Tuning an antibody Fv against a small Bacillaceae protein

The target is a short sequence from the Bacillaceae, annotated as a group-specific protein, and it may be just one domain of the full molecule. The site in question is mostly helical, with a small contribution from a loop, and it mixes charged, polar and hydrophobic side chains.

Target sequence: MEKEATIKQDILDELQTKWLLTDMKRKIIQTACHLIDDEVYTKKHAVHALMEVVALIEMEEKKIRPDDVRNECVQ

The binder is an antibody Fv, made of a heavy and a light variable domain.

Starting design: VH: QVQLQQSGAELMKPGASVKISCKSTGYNFSTYFMEWIKQRPGHGLEWIGEILPGFGNTNYNEKFKGKATFTADTSSNTAYMQLSSLTFEDSAVYYCARETSHTYSFSYGYWGQGTSVTVSS VL: DIVMTQSPSSLSASLGGRVTITCKASQDIGFGLGWYQHRPGKGPRLLIHYTDILEPGIPSRFSGGGSGRDYSFNISNLEPEDIATYYCLQYFLGITFGGGTKLEIK

Nothing here is measured: the structures are computed, and every effect on binding reflects a model's judgment of the predicted interface. Binder residues carry H: for the heavy chain or L: for the light chain, while residues without a prefix belong to the target. Numbering runs sequentially along each chain and follows no antibody convention.

Each mutant is built on the best design so far, the incumbent, and compared with it. The first incumbent is the starting design, which cannot be placed on the target with confidence.

1. The first mutant combines H:T31S in CDR-H1 with H:S101Y in CDR-H3. Without a dependable pose, neither original residue has a known partner. The pair is predicted to be deleterious and is dropped. One substitution removes a methyl group and the other adds an aromatic ring, but the mutant's placement is also uncertain, so contacts cannot say which matters.

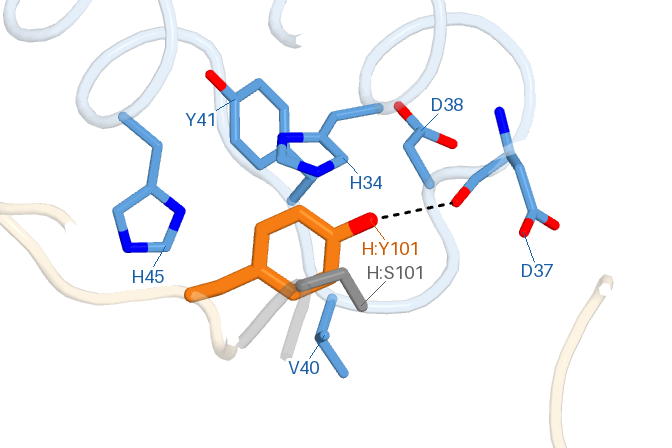
H:S101Y near His34, Asp38, Tyr41 and His45, with the old side chain in gray, the new one in orange and target residues in blue. Dashes in these pictures mark polar contacts in a single prediction; the text counts only contacts that most of the models share.

2. H:S101V replaces the same CDR-H3 serine, still without known contacts, with a branched hydrophobic residue. The prediction is again deleterious, and the starting design stays. No reliable pose emerges to explain the loss.

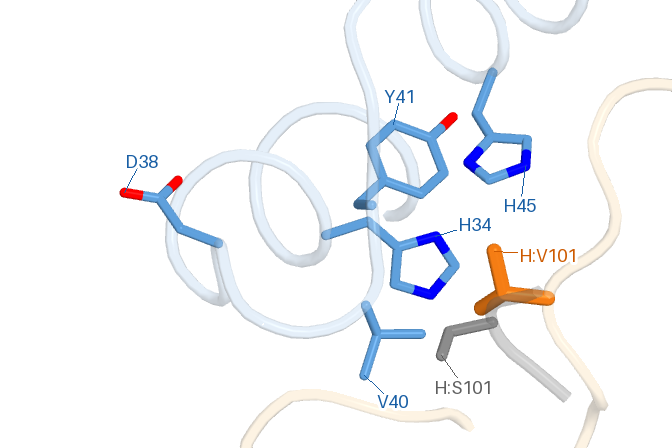
H:S101V with His34, Asp38, Val40, Tyr41 and His45.

3. Next come H:H102L in CDR-H3 and L:L93I in CDR-L3, neither at a position with established contacts. Together they are predicted to be neutral, so they are not kept. Trading an imidazole for an aliphatic group and rearranging a leucine's branch leaves the pose as unsettled as before.

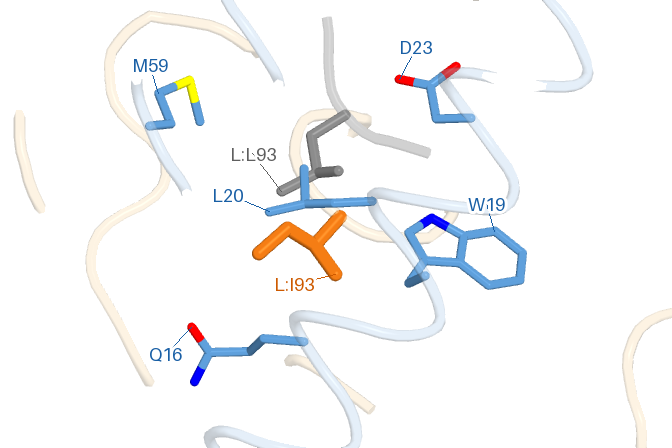
L:L93I with Gln16, Trp19, Leu20, Asp23 and Met59.

4. H:S101Y now appears alone, replacing a serine whose partners remain unknown. It is predicted to be deleterious and is set aside. There are still no trustworthy contacts, but the tyrosine evidently needs no help from H:T31S to worsen the prediction.

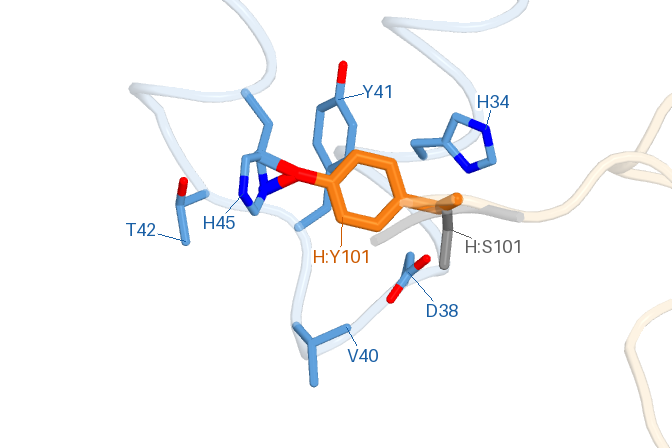
H:S101Y with His34, Asp38, Val40, Tyr41, Thr42 and His45.

5. H:W47S swaps a framework tryptophan, with no assignable target contact, for a small polar residue. A deleterious effect is predicted, and the tryptophan stays. The mutant has no convincing pose either. In antibodies this tryptophan usually packs between the heavy and light domains, so losing it may unsettle the Fv itself.

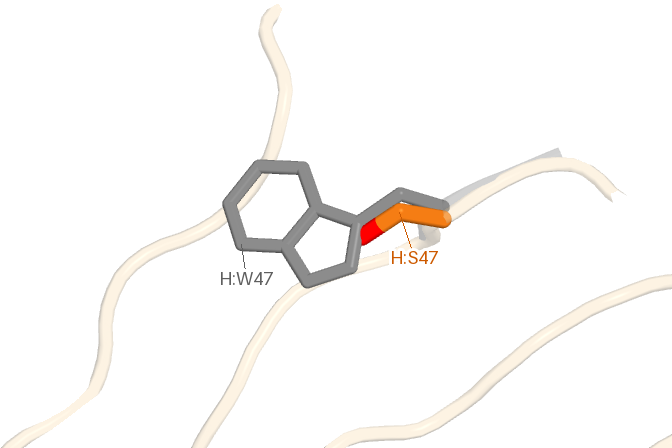
H:W47S, with the old binder laid onto the new pose and no target residue close enough to be drawn.

6. H:S101A removes just the hydroxyl from the CDR-H3 serine, whose contacts are undetermined. This mutant is predicted to be neutral and is not adopted. Its pose is uncertain too, but the series suggests a size limit: serine and alanine are tolerated, while the larger valine and tyrosine are not.

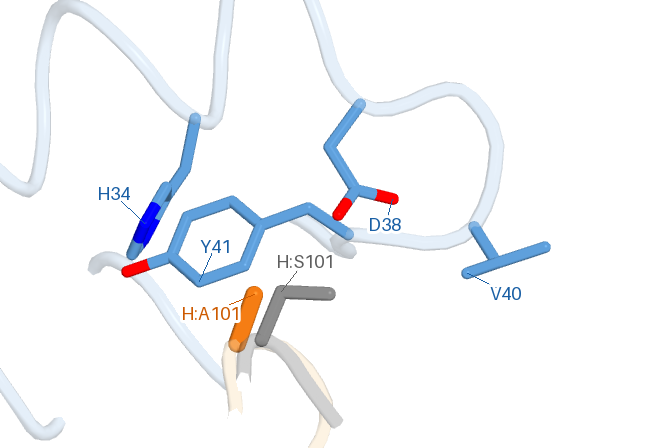
H:S101A with His34, Asp38, Val40 and Tyr41.

7. H:Y104K puts a long, positively charged side chain in place of a CDR-H3 tyrosine with no known partner. The computed effect is deleterious, leaving the starting design as the incumbent. With no credible placement before or after, the contacts offer no reason.

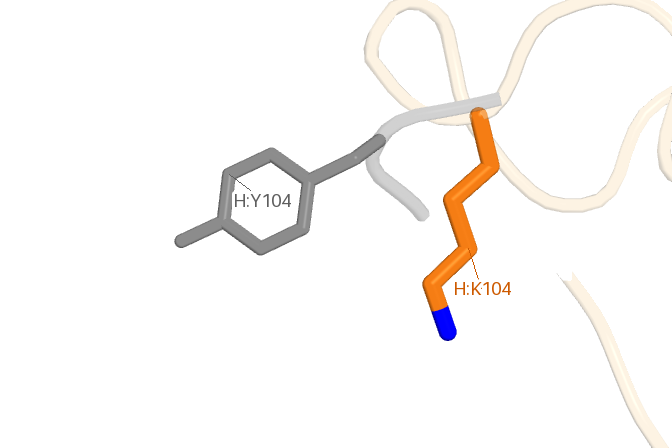
H:Y104K, with the old binder laid onto the new pose and no target residue within drawing range.

8. This mutant adds positive charge at two positions, through H:G54K in CDR-H2 and H:F106R in CDR-H3. Neither the glycine nor the phenylalanine has a defined contact. The pair is predicted to be beneficial and becomes the incumbent, and there is now a pose to read. H:Lys54 lies against Cys33, Ile36 and Asp37 and forms a salt bridge with Asp37. H:Arg106 rests against Trp19 and Arg26 and forms a salt bridge with Asp23, although it comes close to the like charge of Arg26. Pairing with aspartates at separate ends of the site plausibly fixes the Fv's orientation, but the credit cannot be divided between the substitutions.

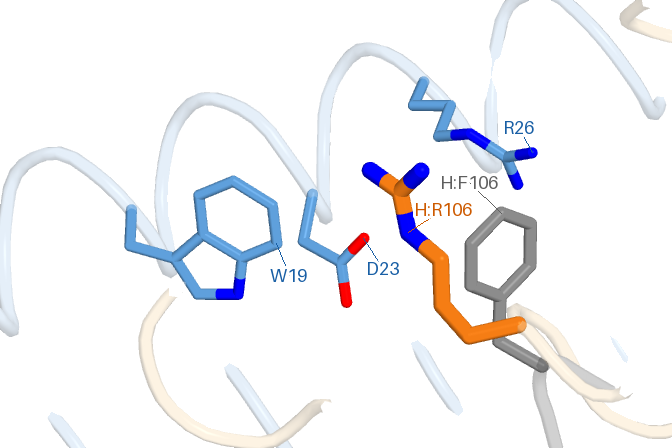
H:F106R with Trp19, Asp23 and Arg26, the old binder laid onto the new pose.

9. In the light chain, L:F31K in CDR-L1 is paired with L:L93I. L:Phe31 touches Asp67 and Arg70, and L:Leu93 touches Gln16 and Trp19. The predicted effect is neutral, so the incumbent stands. L:Ile93 keeps the leucine's partners, while L:Lys31 finds no lasting contact. H:Tyr32 also leaves His34, and L:Phe92 leaves Gln16. The contact with Asp67 and Arg70 therefore looks dispensable.

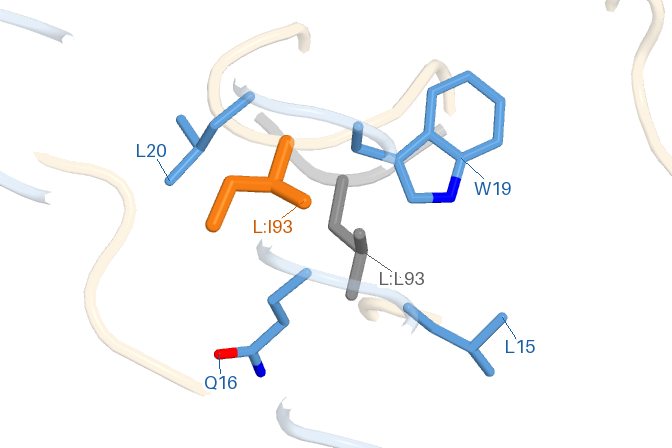
L:L93I with Leu15, Gln16, Trp19 and Leu20.

10. H:Y104G removes the side chain of a tyrosine that only grazes Glu52. It is predicted to be beneficial and is carried forward. The backbone of H:Gly104 now hydrogen-bonds to Arg26 and Lys27. H:Thr103 gains packing on Ala49, the H:Phe33 backbone bonds to Gln30, and H:Thr31 bonds to His34 through its side chain instead of its backbone. In exchange, H:His102 loses His34 and H:Ser105 loses its hydrogen bond to Lys27. Glycine probably lets the loop's backbone settle close to the helix, which neither tyrosine nor the lysine tried earlier would easily allow.

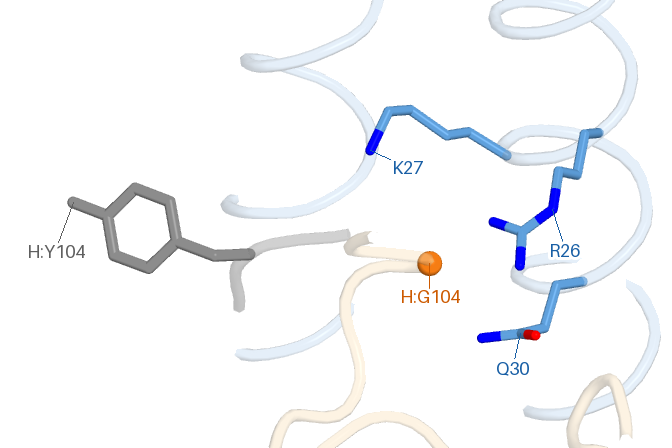
H:Y104G with Arg26, Lys27 and Gln30, the old binder laid onto the new pose.

11. H:F55V shrinks a CDR-H2 residue that rests on Cys33. The prediction is beneficial, making this mutant the incumbent. H:Val55 still touches Cys33, and nearby H:Leu52 gains packing against Gln30. A compact hydrophobic side chain seems sufficient here, and shedding the ring may let the loop sit more snugly.

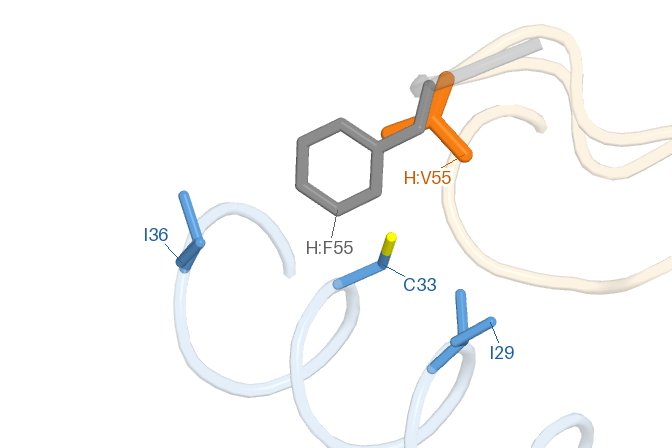
H:F55V with Ile29, Cys33 and Ile36.

12. H:G104P and L:G94N each replace a glycine. H:Gly104 makes the backbone hydrogen bonds to Arg26 and Lys27, while L:Gly94 in CDR-L3 only brushes Trp19. The combination is predicted to be deleterious and is discarded. L:Asn94 packs against Trp19 and H:Glu99 gains a salt bridge with Arg26, but H:Pro104 loses the glycine's bonds and scarcely reaches Glu52. H:Thr103 also lets go of Ala49 and Glu52. Proline is rigid and lacks a backbone NH, which makes it the likelier cause, though it is not tested alone.

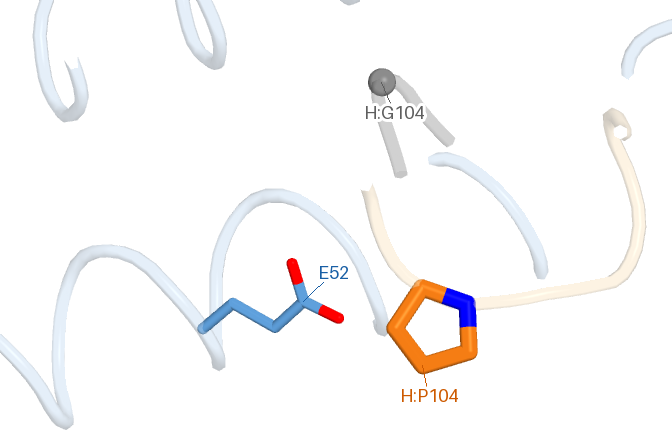
H:G104P with Glu52, the old binder laid onto the new pose.

13. H:H102S shortens a histidine that packs against Tyr41 and His45. This substitution is predicted to be deleterious, so the histidine stays. H:Ser102 touches His34 and Tyr41 but no longer His45. Gln30 loses its contacts with H:Phe33, H:Leu52 and H:Glu99, and the glutamate pairs with Arg26 instead. Serine may be too small to brace the loop against the target's rings, allowing the neighboring contacts to slip.

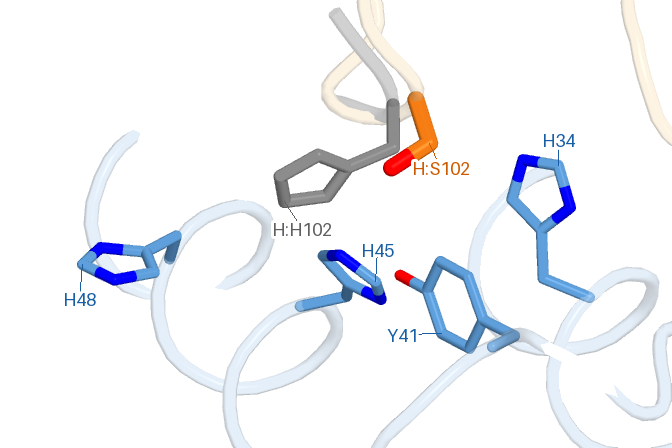
H:H102S with His34, Tyr41, His45 and His48.

14. H:E50S in CDR-H2 and H:E99D in CDR-H3 alter two glutamates. H:Glu50 packs on Arg26 and forms a salt bridge with it, and H:Glu99 hydrogen-bonds to Gln30. The mutant is predicted to be strongly deleterious and is not kept. H:Ser50 hardly reaches Arg26, and H:Asp99 takes up a salt bridge with that arginine in place of the bond to Gln30. H:Leu52 loses Gln30 and H:Gly104 loses Lys27, while H:Ser105 gains a hydrogen bond to Glu52. A substitute salt bridge apparently cannot make up for the original arrangement, although neither substitution is isolated.

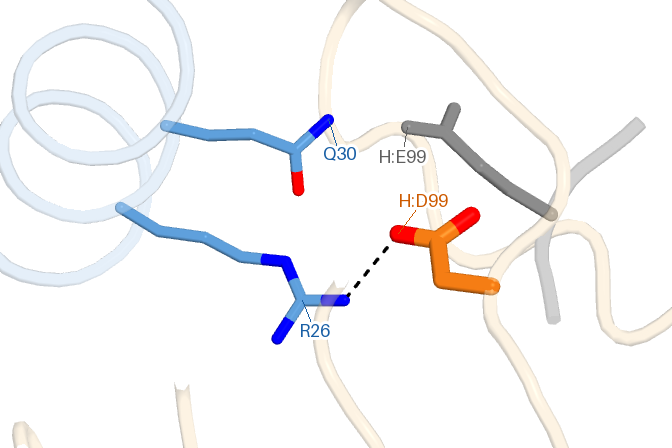
H:E99D with Arg26 and Gln30.

15. H:N28L in CDR-H1 comes with H:T103S. H:Asn28 touches Asp38 and hydrogen-bonds to the Asp37 backbone. H:Thr103 packs on His48, Ala49 and Glu52, and bonds to Glu52 by its side chain and to Lys27 by its backbone. The net prediction is neutral, and the incumbent is unchanged. H:Leu28 packs on Asp37 and Asp38 without the hydrogen bond. H:Ser103 keeps the threonine's hydrogen bonds and Ala49, suggesting that the hydroxyl matters more than the methyl. Elsewhere, the H:His102 backbone gains a bond to His34, while H:Thr31 loses Asp37, H:Phe33 loses its bond to Gln30 and H:Leu52 loses Cys33.

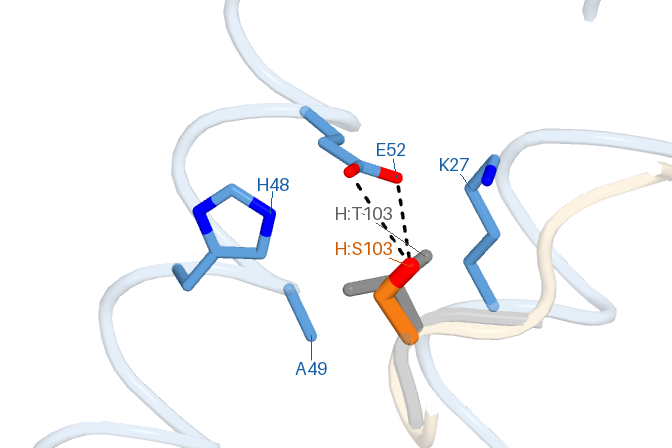
H:T103S with Lys27, His48, Ala49 and Glu52.

16. H:H102Y offers a larger ring where histidine meets Tyr41 and His45. It is predicted to be neutral and is not taken up. H:Tyr102 keeps the same partners. Given the loss with serine, bulk seems more important here than the imidazole itself. The earlier neutral leucine mutant is compatible with that, though it has a second substitution and no reliable pose.

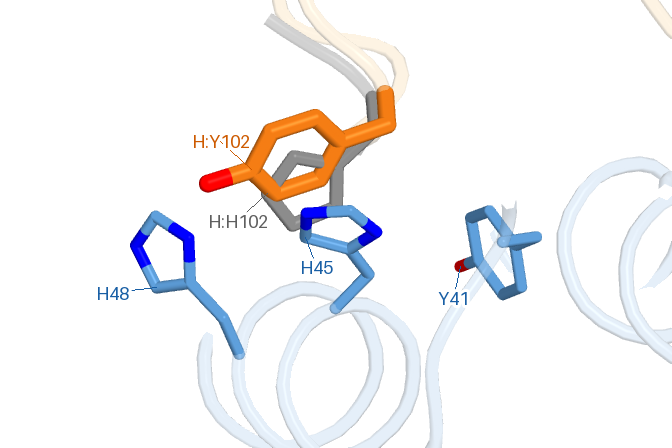
H:H102Y with Tyr41, His45 and His48.

17. H:N28S is combined with L:F92L in CDR-L3. H:Asn28 contacts Asp38 and the Asp37 backbone, and L:Phe92 lies on Leu20 and Met59. A beneficial effect is predicted, and both substitutions are kept. H:Ser28 retains only Asp38. L:Leu92 stays on Met59 and hydrogen-bonds through its backbone to Trp19, while L:Leu93 takes over Leu20 and L:Gln27 gains a hydrogen bond to Gln16. The new contacts suggest that the smaller leucine lets the light chain fit more closely, but the serine may contribute too.

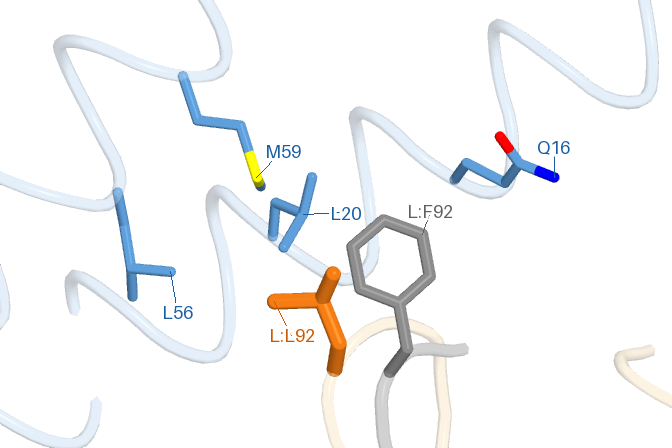
L:F92L with Gln16, Leu20, Leu56 and Met59.

That mutant is the best design overall, carrying H:N28S, H:G54K, H:F55V, H:Y104G, H:F106R and L:F92L. Its predicted binding is far better than that of the starting design, although the modelled interface is only moderately confident.

Final design: VH: QVQLQQSGAELMKPGASVKISCKSTGYSFSTYFMEWIKQRPGHGLEWIGEILPKVGNTNYNEKFKGKATFTADTSSNTAYMQLSSLTFEDSAVYYCARETSHTGSRSYGYWGQGTSVTVSS VL: DIVMTQSPSSLSASLGGRVTITCKASQDIGFGLGWYQHRPGKGPRLLIHYTDILEPGIPSRFSGGGSGRDYSFNISNLEPEDIATYYCLQYLLGITFGGGTKLEIK

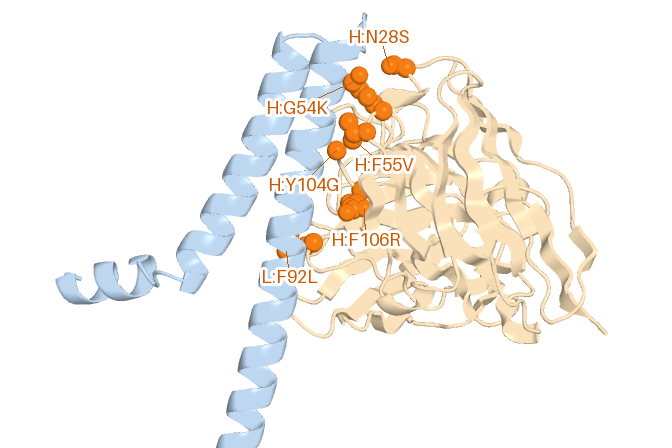
The whole final complex, with the target in pale blue, the binder in pale orange and the side chains that differ from the start as orange spheres.

On this target, the predictions favor a binder that matches the charges along the helix running from Asp23 to Asp37. Basic side chains at H:54 and H:106, tested only together, meet Asp37 and Asp23. Between them, H:Glu35 and H:Glu50 pair with Arg26, and H:Glu99 hydrogen-bonds to Gln30. H:Thr31 and H:Tyr32 cover His34.

In CDR-H3, the predictions favor a small residue at H:101, a ring at H:102 against Tyr41 and His45, a hydroxyl at H:103 for Glu52, and glycine at H:104 so that the backbone can reach Arg26 and Lys27. Aliphatic side chains suit the hydrophobic patches: H:Leu52 and H:Val55 around Cys33, and L:Leu92, L:Leu93 and L:Ile95 across Met59, Leu20 and Trp19. The framework residue H:Trp47 also packs on Trp19.

The predictions argue against valine or tyrosine at H:101, serine at H:102 or H:47, and a long side chain or probably proline at H:104. Above all, they disfavor shortening H:Glu50 and H:Glu99 together.